A leucine closes the target chain, at the tip of a loop that offers a binder both a greasy side chain and backbone groups for hydrogen bonding. It belongs to the PRC barrel domain of ribosome maturation factor RimM from Halalkalibacterium halodurans, paired here with an antibody Fv. All structures and binding outcomes below are computed predictions, not measurements.

The target: EGEFFYHEIIGCSVVTIAGEELGKVKEILSPGANDVWVVQCRRGGKDLLIPYIEQVVKQVDLEKQQITIEPMEGL

The starting antibody: VH: EVKLQESGPSLVKPSQTLSLTCSVTGDPITFFAYSWIRQFPGNRLEYMGFVKYDGSTYYNPSLKSRISITRDTSKNQYYLDLNSVTTEDTAVYYCANSQGAYWGQGTTVTVSS VL: DIELTQSPATLSVTPGNSVSISCRASQSITYDGKIAILFWYQQKSHESPRLLIKYAFALDSGIPSRFSGSGSGTDFTLSINSVETEDLAVYFCQQLKDNRHTFGGGTKLEIK

HC and LC mark the antibody's heavy and light chains, and residues without either label are the target's. Numbering runs sequentially along each chain.

At the start, HC F32 rests against target L22 and L48, while LC Y55 covers V36, L49 and P51. The third HC loop reaches both the terminal L75 and K46, which also forms a salt bridge with LC D60. Each variant is built on the current lead, the best design so far, and compared with it.

The first variant swaps A to L at HC position 33 and is predicted to be neutral. In the first HC loop, alanine only grazes G74 and L75, whereas leucine reaches P71, M72 and E73. The added contact brings no clear benefit, and the starting design remains the current lead.

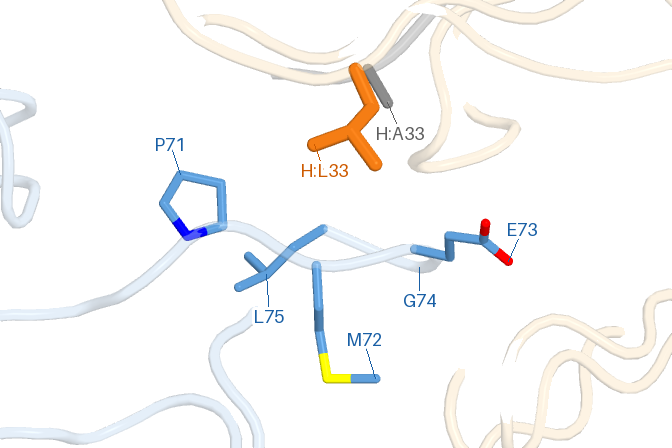
A to L at HC position 33 beside target P71 through L75, with the old side chain gray, the new one orange and the target residues blue. Dashes in these pictures mark polar contacts in a single prediction; the description keeps to bonds found in a majority of the models.

Next door, F to R at HC position 32 is predicted to weaken binding greatly. The phenylalanine lies against L22 and L48, but the arginine variant cannot be placed reliably. A charge is probably unwelcome among those leucines.

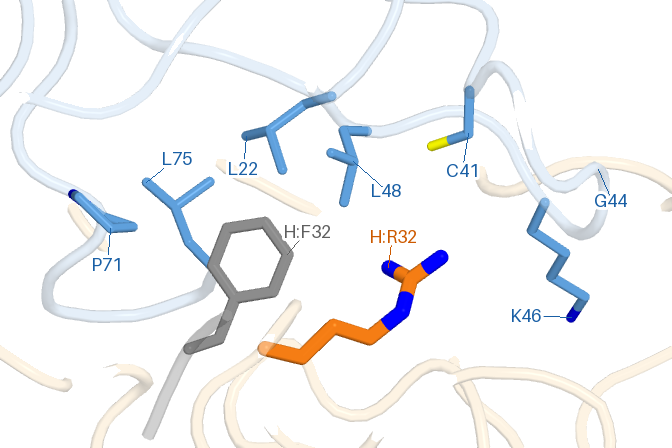
F to R at HC position 32, with target residues including L22, L48, P71 and L75.

With I to H at LC position 37, predicted affinity decreases sharply. This isoleucine in the first LC loop touches M72. The histidine variant yields no trustworthy arrangement, so a mismatch between its polar ring and the methionine is only an inference.

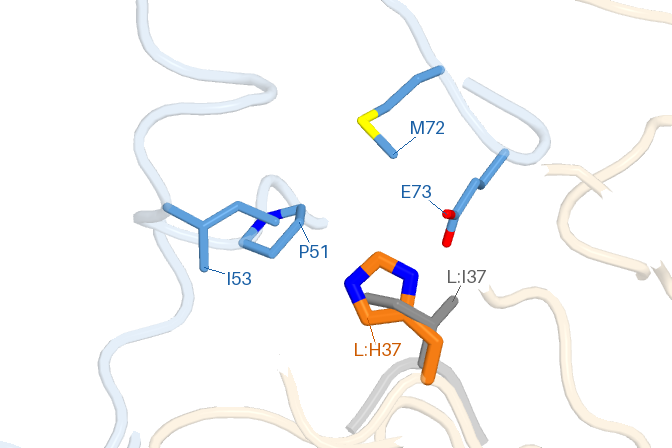
I to H at LC position 37, near target P51, I53, M72 and E73.

A variant pairing F to I at HC position 31 with K to S at HC position 52 is expected to be a stronger binder. Isoleucine keeps the phenylalanine's contact with E20 but gives up L22 and R43. In the second HC loop, lysine merely brushes E73, and serine finds no steady partner. Elsewhere, HC Q99 gains a hydrogen bond to the L75 backbone. Neither swap can be credited alone, and both enter the current lead.

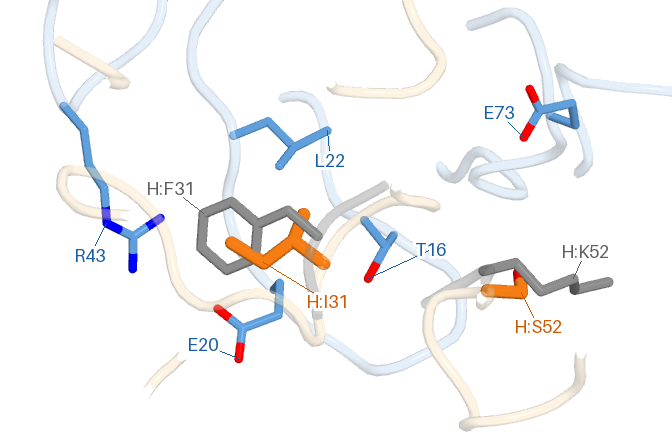
F to I at HC position 31 and K to S at HC position 52, with target E20, L22, R43 and E73.

Combining I to F at HC position 31 with I to A at LC position 35 gives a poorer predicted binder. The restored ring touches E20 and R43, but alanine, skimming N34 and I53, loses the LC isoleucine's packing against P51 and I53. Hydrogen bonds to L75 and N34 also disappear. Either swap could be responsible.

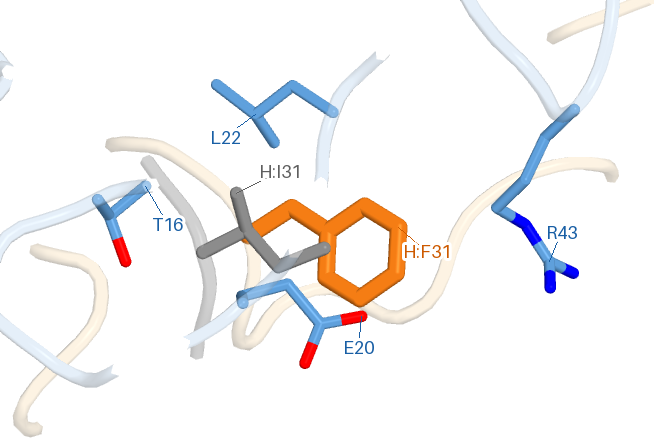
I to F at HC position 31, beside target T16, E20, L22 and R43.

Y to L at HC position 53 is predicted to be deleterious. Both side chains meet P71, but only tyrosine can hydrogen bond to E70. Losing that bond is a plausible cause, although contacts around G74 and L75 shift too.

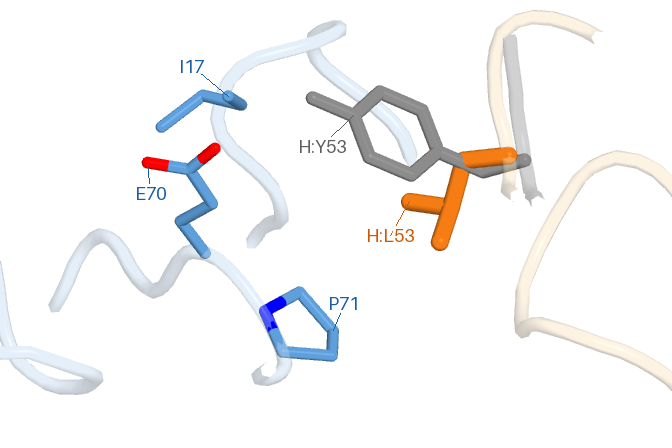
Y to L at HC position 53, with target I17, E70 and P71.

Predicted affinity is about unchanged by S to G at LC position 61. This serine in the second LC loop leans on K46 and hydrogen bonds to the D47 backbone, while glycine hardly reaches K46. New packing between HC F32 and target L75 may compensate. The current lead keeps its serine.

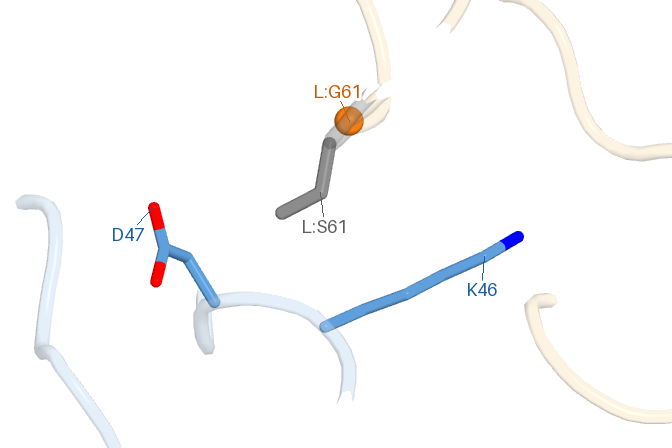
S to G at LC position 61, next to target K46 and D47.

Together, I to M at HC position 31 and Y to L at HC position 102 make a far poorer predicted binder. Methionine keeps E20 and adds R43. In the third HC loop, however, tyrosine lies along K46 and hydrogen bonds to its backbone, and leucine does neither. The bonds from HC A101 to K46 and LC S61 to D47 also vanish, suggesting a loosened hold on this target loop, though the swaps are not tested separately.

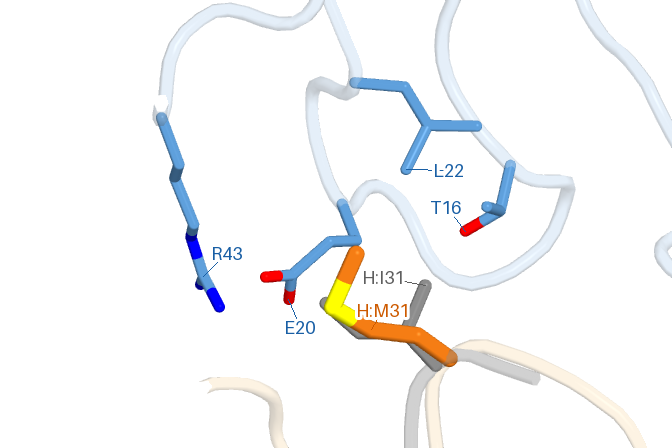
I to M at HC position 31, near target T16, E20, L22 and R43.

I to F at HC position 31, now with D to G at LC position 32, is predicted to weaken binding. Phenylalanine adds L22 and R43 to the E20 contact, while glycine drops the aspartate's faint touch on E54 and Q55. Both variants that restore the ring fall behind, which hints at a preference for isoleucine, but each carries a second swap.

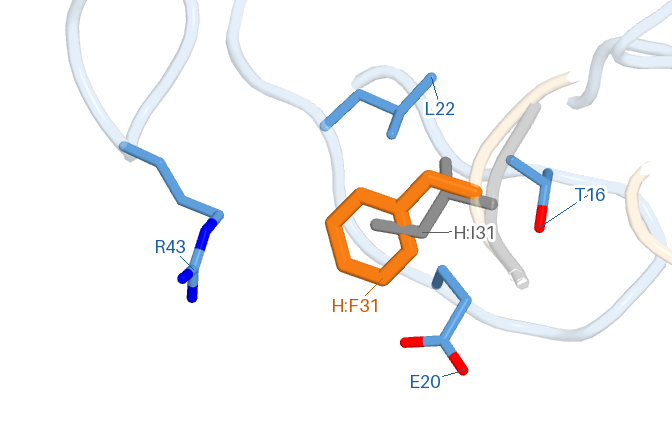
I to F at HC position 31, with target T16, E20, L22 and R43.

The variant with Y to I at HC position 53 is expected to be a weaker binder. Like leucine, isoleucine preserves the P71 contact and forfeits the bond to E70. Hydrophobic packing alone appears insufficient here.

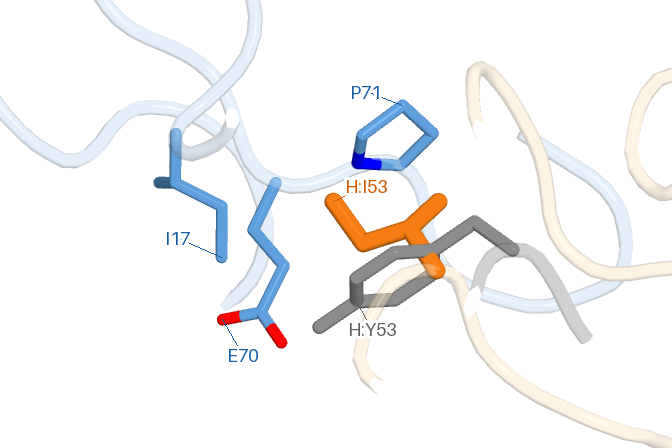
Y to I at HC position 53, beside target I17, E70 and P71.

With A to Q at HC position 101, predicted affinity increases. Alanine bonds to K46 through its own backbone. The longer glutamine instead lies against K46 and hydrogen bonds to the D47 backbone, a good use of an amide on a flexible stem. The target's tail also changes partners: HC F32 meets L75, and HC A33 touches G74 and pairs backbone to backbone with L75, while HC Q99, LC F39 and LC Y55 lose contacts there. Either effect may contribute, and the swap joins the current lead.

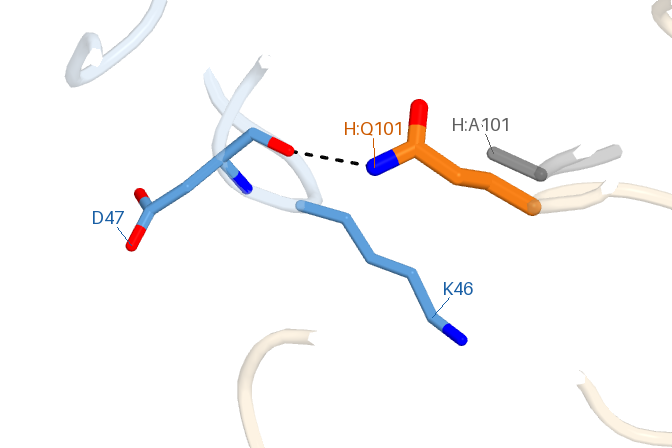
A to Q at HC position 101, with target K46 and D47.

Y to H at LC position 31 plus Y to L at LC position 55 is predicted to be deleterious. Histidine only skims I53, Q55 and M72, where tyrosine sits firmly. Leucine retains V36 but loses P51 and L49, including the hydrogen bond to the L49 backbone. The thinner coverage of these hydrophobic strands may explain the result, though neither swap is isolated.

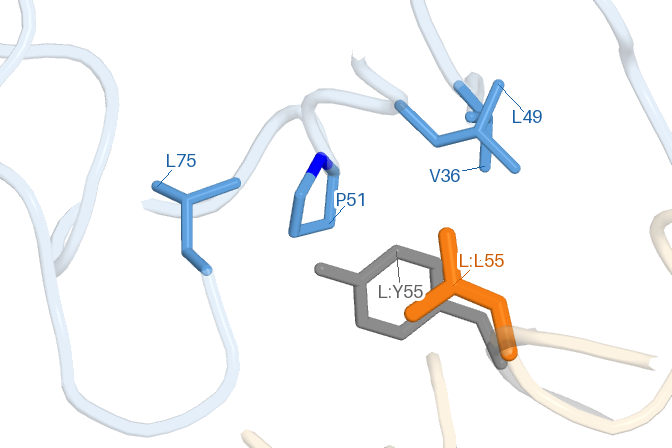
Y to L at LC position 55, among target V36, L49, P51 and L75.

In the framework, K to F at LC position 54 yields a poorer predicted binder. Both residues touch L49, so the local contacts offer no explanation. Farther off, HC S52 loses a hydrogen bond that it makes to the E73 backbone in the current lead.

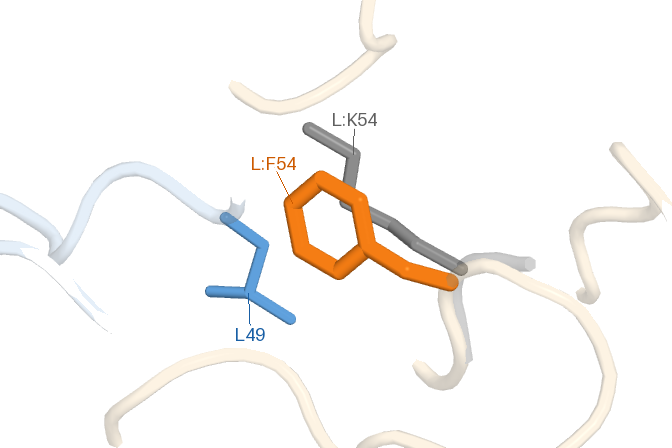
K to F at LC position 54, next to target L49.

Predicted affinity decreases steeply when S to Y at HC position 56 accompanies L to V at LC position 59. Tyrosine replaces the serine's hydrogen bond to E73 with simple packing, and valine, like leucine, scarcely meets L49. HC S52 and LC S61 lose their bonds to the E73 and D47 backbones, respectively. These polar losses may matter, but the blame cannot be divided between the swaps.

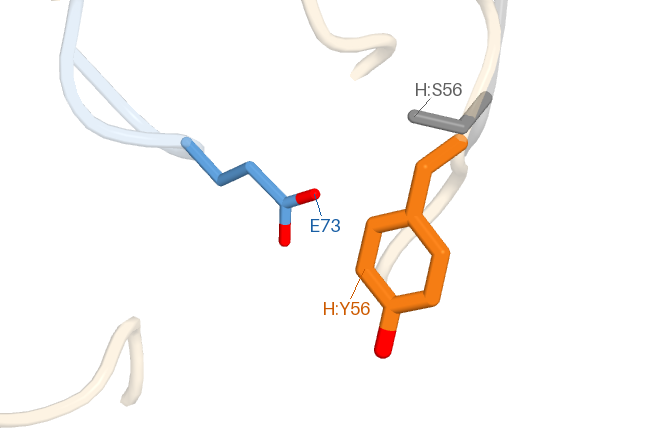
S to Y at HC position 56, beside target E73.

Y to K at LC position 31 is predicted to strengthen binding. Lysine only brushes I53 and Q55 and leaves M72, all of which the tyrosine covers, so its own contacts do not explain the gain. Changes elsewhere might: HC S98 bonds to the G74 backbone, LC S61 gains a bond to D47, and LC K34 settles against I53, although HC F50 and HC S52 let go of E73. The swap is kept.

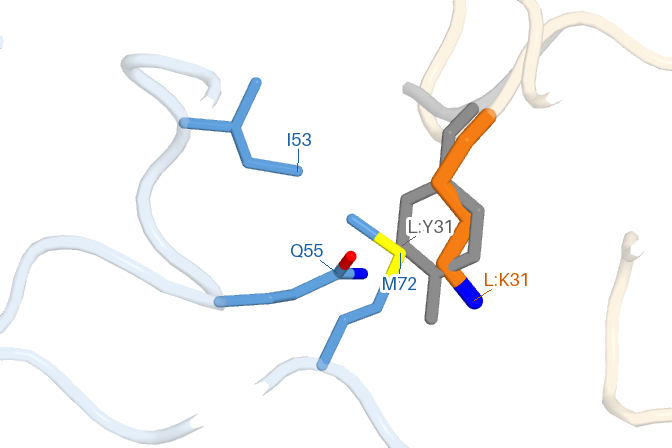
Y to K at LC position 31, with target I53, Q55 and M72.

That variant is the best overall, a far better predicted binder than the start, with a confidently modelled interface. It carries F to I at position 31, K to S at position 52 and A to Q at position 101 in HC, and Y to K at position 31 in LC.

Its sequence: VH: EVKLQESGPSLVKPSQTLSLTCSVTGDPITIFAYSWIRQFPGNRLEYMGFVSYDGSTYYNPSLKSRISITRDTSKNQYYLDLNSVTTEDTAVYYCANSQGQYWGQGTTVTVSS VL: DIELTQSPATLSVTPGNSVSISCRASQSITKDGKIAILFWYQQKSHESPRLLIKYAFALDSGIPSRFSGSGSGTDFTLSINSVETEDLAVYFCQQLKDNRHTFGGGTKLEIK

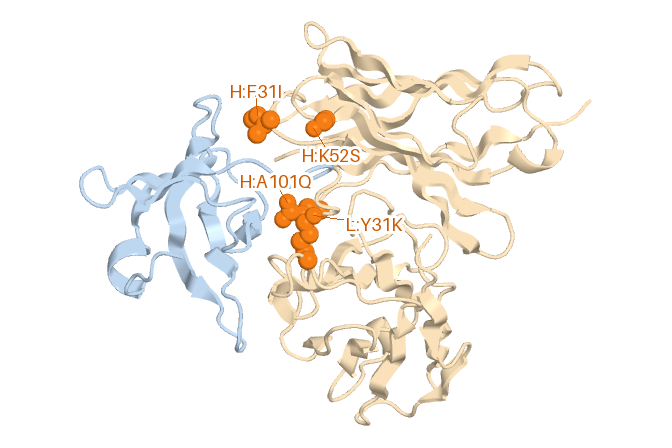
The final complex, with the target pale blue, the binder pale orange and the side chains that differ from the start as orange spheres.

For this target, the predictions favor hydrophobic cover bordered by hydrogen bonds. The cover comes from phenylalanine at HC 32 against L22, L48 and L75, and isoleucine at LC 37 against M72. Paired swaps suggest also keeping LC I35 and LC Y55 around P51. At the edges, the predictions favor tyrosine at HC 53 for E70 and glutamine at HC 101 for K46 and D47, probably supported by HC Y102 and the acidic LC D60. Lysine is preferred to the aromatic rings compared with it at LC 31 and 54, and HC I31 and HC S52 are favored as a pair.

The swaps to avoid are those that put charged or polar groups at HC 32 or LC 37, or trade a hydrogen-bonding tyrosine for an aliphatic side chain. Extra contact is an unreliable goal in itself, since a side chain that touches more of this target does not always make a better predicted binder.